Our target is a PIN domain-containing protein from Candidatus Amesbacteria, or possibly one domain of it. Its site is mostly helical, an oily patch of valines, leucines and alanines bordered by lysines and glutamates.

The target sequence: MNLVVDASVVLAVLLGEKENSKVVLTLAKAESLLSPMIIFYEVLNGLKYGVTRKRLIKEEAGEAWEKFRELGIEMIEQEGEAEAIFELACDRNISVYDAAYIVLAKKFKCQLLSLDKRLAELV

We start from this nanobody: QVQLQESGGGLVQAGDSLRLSCTTSGSIFRFLAMGWFRQAPGEEREFGASIGRSGSTNYADSVKGRFTISRDNAKNTVYLQMNSLKAEDTAVYYCAAGLGFSARGRGLYYYWGQGTQVTVSS

The predicted pose of the binder on its target:
Amino acid sequence: MNLVVDASVVLAVLLGEKENSKVVLTLAKAESLLSPMIIFYEVLNGLKYGVTRKRLIKEEAGEAWEKFRELGIEMIEQEGEAEAIFELACDRNISVYDAAYIVLAKKFKCQLLSLDKRLAELV
Amino acid sequence: QVQLQESGGGLVQAGDSLRLSCTTSGSIFRFLAMGWFRQAPGEEREFGASIGRSGSTNYADSVKGRFTISRDNAKNTVYLQMNSLKAEDTAVYYCAAGLGFSARGRGLYYYWGQGTQVTVSS
């Protein structure tokens, strides 16, 4: 079973490894992990934010980034889905970034795993 | 909870072979990436080998060709066959379990065994 994951889940897994065993076990049962390409920047921004707020030093952020690459998320291009993403964002009054995850989950007919349960329910 | 138990360590001579085993408690073994890491005295833990849930393997250059990782999902067990052992292979060997979805990635490891000592005398 494929699973779409957002940056909230990924950052939790990268930064809170020992305390996120339930999320880790949920992810383990997926056959593959999918995300829109925006996740690349969202993870980088989350790591940068952790450094800026002194929850990480730059070395730790670099290690977390390597762990992200080792995780093996398939990043999907959505060039042909701009209208669907925009319409959903407008209809549900959410960001286009969040809508991209929902549209991807609908396209692949799979669940969205997010720490924001409202987003997962829109799939 | 995932619990890991290593076995099979010991004292051997250079050139010998040794087989390590790691048994996992819990029903989710078949979904996990499994790995072997090692740590020599005074050094950082280093990657040795990994095997994905589909059987894809990765090896550190220092052990490639001499070590073979394998898994038996029916027994919830991962193995490390270590051939042509050298004094520099002396270390505590740790079994690890985690996530790995790419055949090329080494995976991310969240669950660790207590380690088993391997000592290779010259």
């Amino acid at each position: 079973m494929n699973l779409v994951v957002d940056a909230s889940v990924v950052l939790a897994v990268l930064l809170g490894e020992k305390e996120n065993s339930k999320v880790v076990l949920t992810l383990a049962k997926a056959e593959s992990l999918l995300s829109p390409m925006i996740i690349f920047y969202e993870v980088l921004n989350g790591l940068k934010y952790g450094v800026t707020r002194k929850r990480l030093i730059k070395e730790e952020a670099g290690e977390a980034w390597e762990k992200f690459r080792e995780l093996g998320i398939e990043m999907i291009e959505q060039e042909g889905e701009a209208e669907a993403i925009f319409e959903l964002a407008c209809d549900r009054n959410i960001s286009v970034y969040d809508a991209a995850y929902i549209v991807l989950a609908k396209k692949f007919k799979c669940q969205l795993l997010s720490l924001d349960k409202r987003l997962a329910e829109l799939v | 909870q995932v619990q890991l138990q290593e076995s099979g360590g010991g004292l051997v001579q250079a050139g010998d072979s040794l087989r390590l085993s790691c048994t996992t408690s819990g029903s989710i073994f078949r979904f996990l990436a499994m790995g072997w890491f090692r740590q020599a005295p005074g050094e950082e833990r280093e990657f040795g080998a990994s095997i994905g849930r589909s059987g894809s393997t990765n090896y550190a250059d220092s052990v490639k060709g001499r070590f073979t990782i394998s898994r038996d999902n029916a027994k919830n067990t991962v193995y490390l066959q270590m051939n042509s052992l050298k004094a520099e292979d002396t270390a505590v060997y740790y079994c690890a379990a985690g996530l790995g979805f790419s055949a090329r990635g080494r995976g991310l490891y969240y669950y660790w065994g207590q380690g088993t000592q391997v000592t290779v005398s010259s």

Numbering runs sequentially along each chain, with no antibody scheme. Every structure and binding effect here is a prediction model's presumably reasonable guess, and none is measured. Mutations are always in the binder, and each trial builds on the best design so far, the baseline.

## Trial 1

Y110→A is predicted to be very damaging. In the baseline, this CDR3 tyrosine rests against target V13 and V24 and hydrogen-bonds to the V13 backbone. Alanine has neither ring nor hydroxyl, and the model can no longer place the binder reliably. At least one of those features seems to matter.

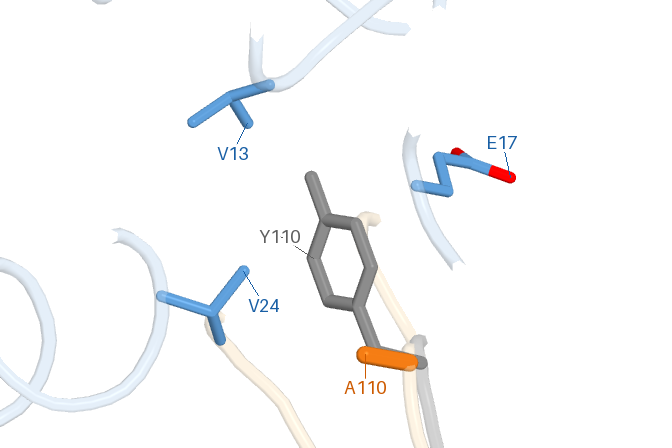
Y110→A overlaid on the earlier pose near target V13, E17 and V24, with the old side chain gray, the new one orange and target residues blue. Each close-up shows one of several predicted models, with close polar atoms joined by dashes; the text goes by what most predictions agree on, which may be fewer bonds.

## Trial 2

With F31→P + R53→K + G107→F, computed binding goes down. F31 in CDR1 normally covers target A28 and K29, while R53 in CDR2 hydrogen-bonds to the backbone of target A28 and A30. Proline removes an aromatic ring, and phenylalanine adds bulk near target E70. The new pose is uncertain, so we cannot single out a cause.

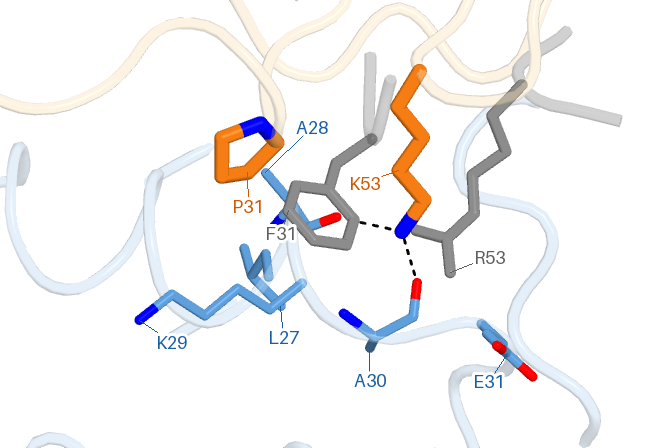
R53→K and F31→P beside target L27 through E31.

## Trial 3

R53→D + S102→T + Y111→V is far inferior by the score, and no dependable pose emerges. Aspartate cannot donate arginine's hydrogen bonds, and valine offers less surface than the tyrosine lying on target V24 and L25. Either could contribute. S102 only grazes the target in the baseline.

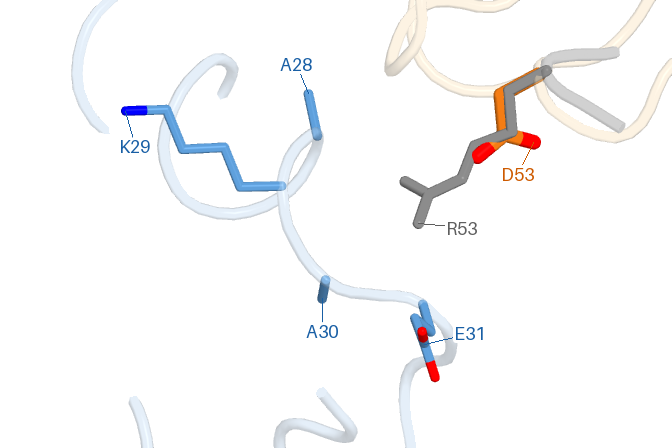
R53→D overlaid on the earlier pose, near target A28 through E31.

## Trial 4

F31→V + S54→G + Y110→F is predicted to weaken binding. Position 31 loses its ring over target A28 and K29, and position 110 loses its hydroxyl, while S54 has no lasting contact to lose. Without a trustworthy pose, these effects stay entangled.

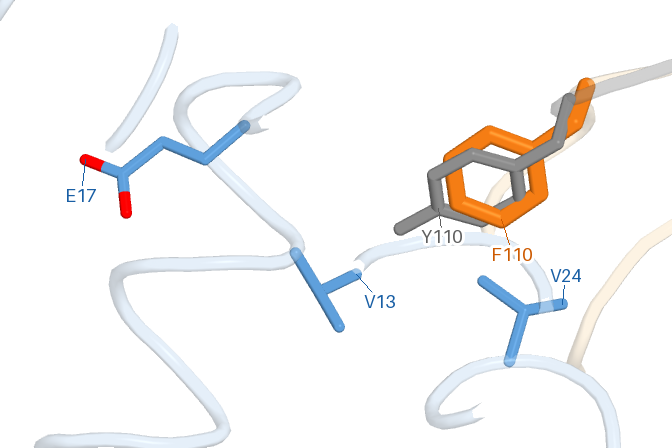
Y110→F with target V13, E17 and V24.

## Trial 5

For F101→P + G105→N + Y111→R, computed binding drops sharply and the placement becomes unreliable. F101 in CDR3 normally meets target A30, E31, L33 and L71, with a backbone hydrogen bond to L71. Proline lacks a backbone NH and may distort this arrangement. Arginine also brings charge toward the target's oily V24 and L25.

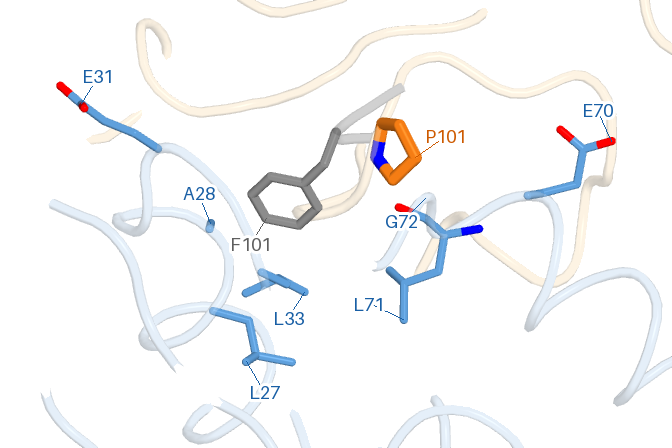
F101→P overlaid on the earlier pose, near target E31, L33 and L71.

## Trial 6

F31→Y + G105→P + G107→P is predicted to be highly damaging. Both glycines sit in CDR3, just brushing target E70. Prolines there may forbid the shape the loop needs, though the hydroxyl added near target A28 and K29 could also contribute. The model settles on no convincing pose.

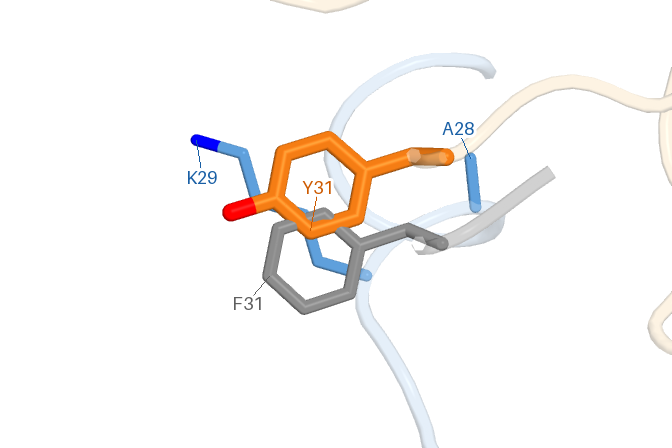
F31→Y beside target A28 and K29.

## Trial 7

F31→M + R106→Y + Y110→M is predicted to weaken binding greatly, leaving the pose in doubt. Flexible methionines replace two flat rings that lie on the target, and may fit less snugly. R106 bonds to target E70 through its backbone, so its side chain's role is unclear.

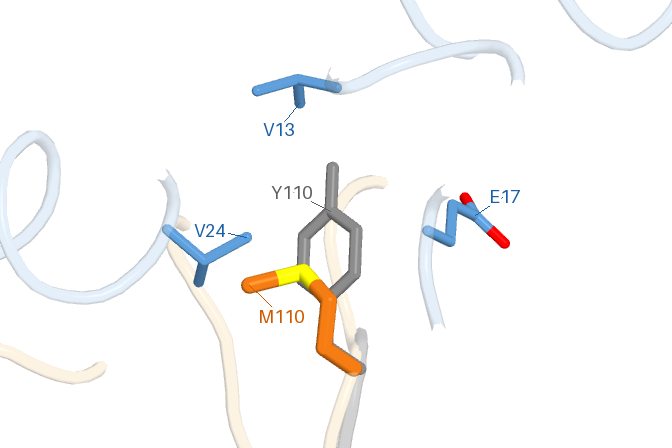
Y110→M overlaid on the earlier pose, near target V13, E17 and V24.

## Trial 8

Computed binding falls steeply with R53→I + G100→D + Y110→D. Isoleucine's side chain cannot hydrogen-bond to the target backbone, and the aspartates bring charge toward target L71, V13 and V24. Burying charge against such residues is usually costly, but we have no reliable pose to check.

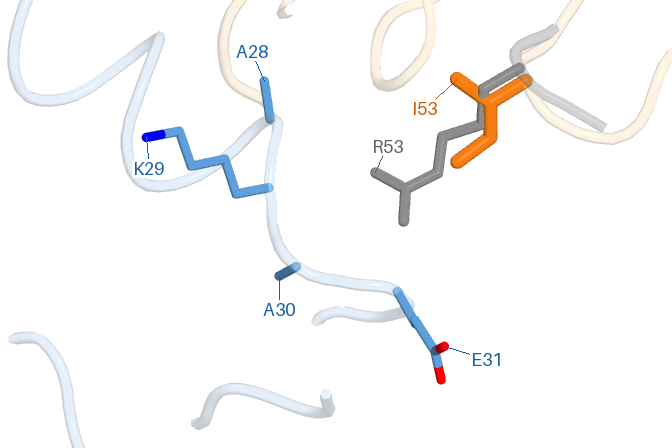
R53→I overlaid on the earlier pose, near target A28 through E31.

## Trial 9

I28→L + R53→I + F101→L scores as far inferior, again without a credible pose. The swap at 28, against target L25, is chemically mild, while 101 loses its ring. Position 53 once more lacks a hydrogen-bond donor, a recurring suspect that is never tested alone.

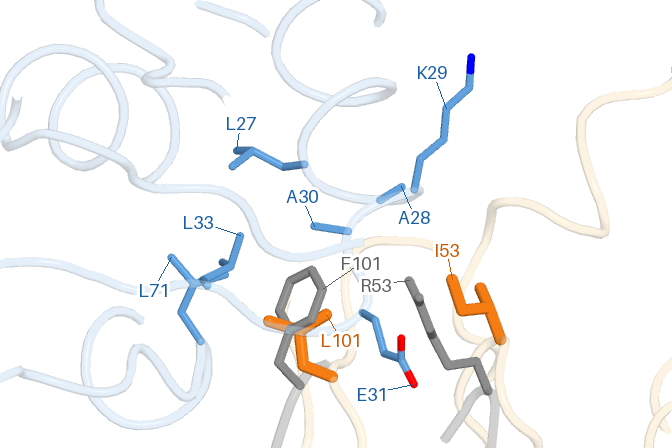
F101→L and R53→I among target L27 through E31, L33 and L71.

## Trial 10

I28→F + R53→K + Y111→F is predicted to strengthen binding greatly, and becomes the baseline. F28 in CDR1 keeps target L25 and now reaches K29. F111 in CDR3 adds target S21 to V24 and L25. K53 retains the hydrogen bond to target A28, though not A30. Elsewhere, binder V2 meets target L25, and F101 leaves A30. Broader nonpolar coverage plausibly explains the gain, but the mutations share the credit.

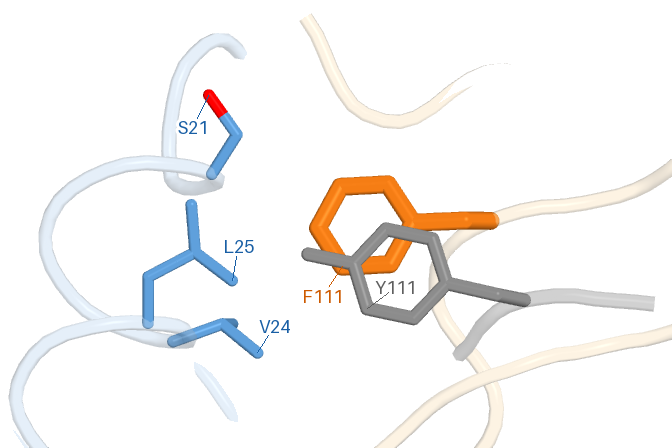
Y111→F with target S21, V24 and L25.

## Trial 11

With F31→N + L32→F + Y110→F, computed binding goes down. N31 still touches target A28 and K29, but with a smaller, polar side chain. F32 in CDR1 settles onto target L25 and A28, which leucine only skims. F110 keeps target V13 and V24 without the hydrogen bond, and binder V2 and F111 both lose target L25. We keep the baseline.

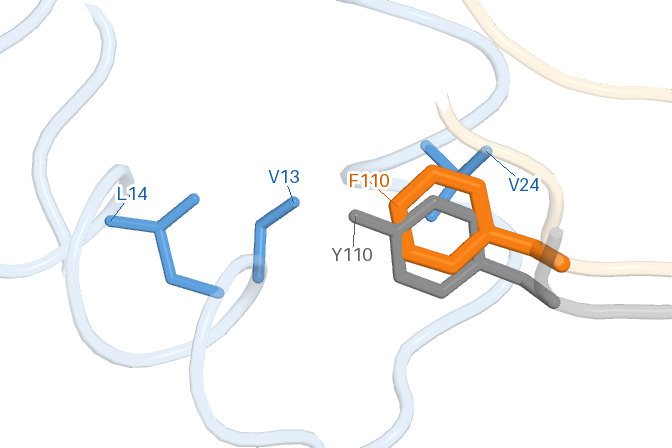
Y110→F beside target V13, L14 and V24.

## Trial 12

L32→F + G105→S + Y110→F is predicted to be advantageous, so we carry it forward. F32 again covers target L25 and A28, F110 holds only V24, and binder V2 and F111 again lose L25. But S105 now leans on target K67 and hydrogen-bonds to E70 through both side chain and backbone. Binder A103 and R104 also engage E70, and F101 meets target G72.

Trial 11 shares two of these mutations, so the difference lies in keeping F31, adding S105, or both. Evidently a design can improve without the hydroxyl at 110.

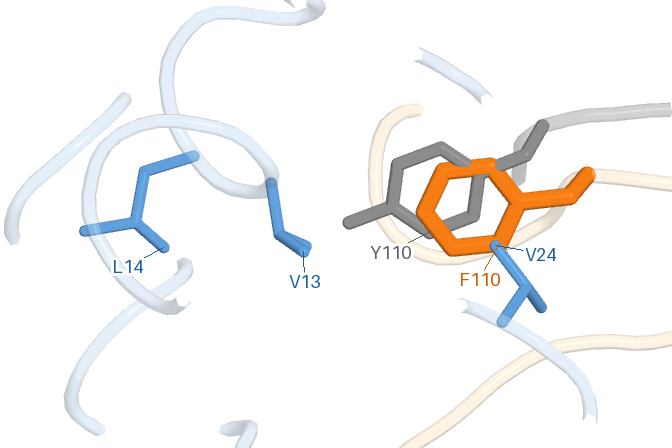
Y110→F near target V13, L14 and V24.

## Trial 13

F31→T + L99→Y + A103→P is predicted to be severely damaging, and the pose is unresolved. L99 in CDR3 normally nestles among target V24, L27, A28 and L71, where tyrosine may be too large. Losing the ring at 31 and stiffening the loop beside target E70 are other candidates.

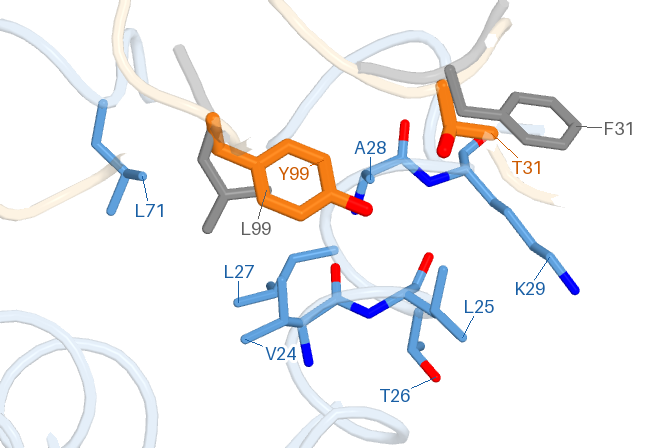
L99→Y and F31→T overlaid on the earlier pose, near target V24 through K29 and L71.

## Trial 14

F28→Y + L99→I + L108→R is much inferior by the score, with no firm pose. Isoleucine branches closer to the backbone than leucine and may misfit at 99. L108 by now rests on target K67, E70 and L71, where arginine could face repulsion from the lysine. Position 28 also gains a hydroxyl near target L25.

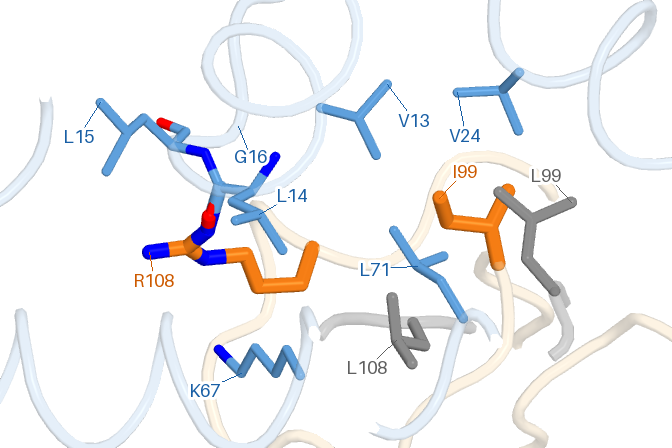
L99→I and L108→R with target V24, K67 and L71.

## Trial 15

F101→K alone is predicted to strengthen binding, giving us a new baseline. By this stage F101 lies only against target G72, so the ring has little to lose. Lysine just grazes target E70. Charge attraction or better solvation may help, but the contacts do not explain the gain.

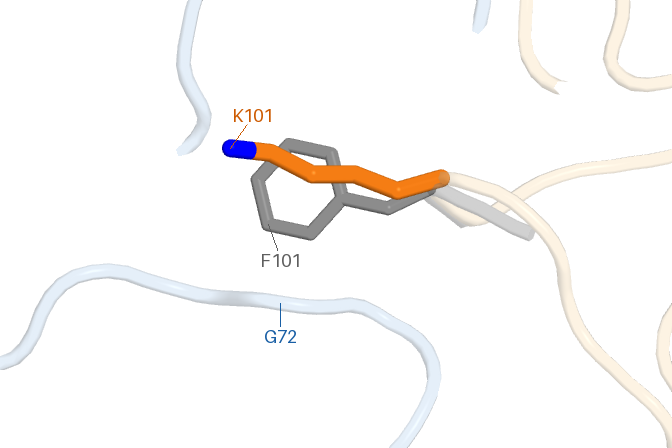
F101→K beside target G72.

## Trial 16

With F28→W + F32→V + F110→V, computed binding goes down sharply. W28 keeps target L25 but loses K29, and V32 only skims the A28 that phenylalanine covers. V110 still meets target V24, with less surface to offer, and binder S105 slips off target K67. Thinner packing is a plausible cause, and the baseline stands.

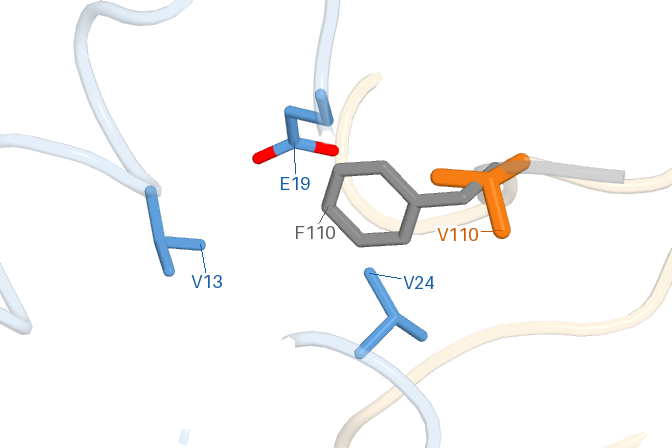
F110→V with target V13, E19 and V24.

## What the target wants

The best design carries I28→F + L32→F + R53→K + F101→K + G105→S + Y110→F + Y111→F. It is far superior to the start by the score, and its interface is modelled with confidence.

Its sequence: QVQLQESGGGLVQAGDSLRLSCTTSGSFFRFFAMGWFRQAPGEEREFGASIGKSGSTNYADSVKGRFTISRDNAKNTVYLQMNSLKAEDTAVYYCAAGLGKSARSRGLYFFWGQGTQVTVSS

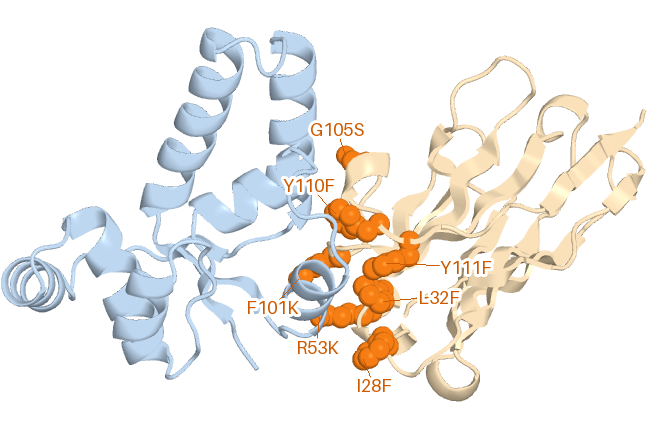
The final complex, with the target pale blue, the binder pale orange and side chains changed from the start as orange spheres.

The predictions favor aromatic cover over the target's V24 to K29 stretch: binder F28 on L25 and K29, F31 on A28 and K29, F32 on A28, and F110 on V24. They favor leucine at 99, bridging target V24, L27, A28 and L71, and at 108, against K67, E70 and L71.

At the edges they favor hydrogen bonding. Position 53 suits a long donor, and in the final model its lysine reaches the backbone of both target A28 and A30. Binder residues 103 to 105 gather around target E70, with a small, polar serine at 105. In this setting, lysine is preferred to phenylalanine at 101.

The predictions argue against shrinking the ring at 110, replacing F31 or L99, removing the donor at 53, putting proline into CDR3, and pushing charge into the oily patch. Only the first warning rests on a single mutation; the others are inferences from combined changes.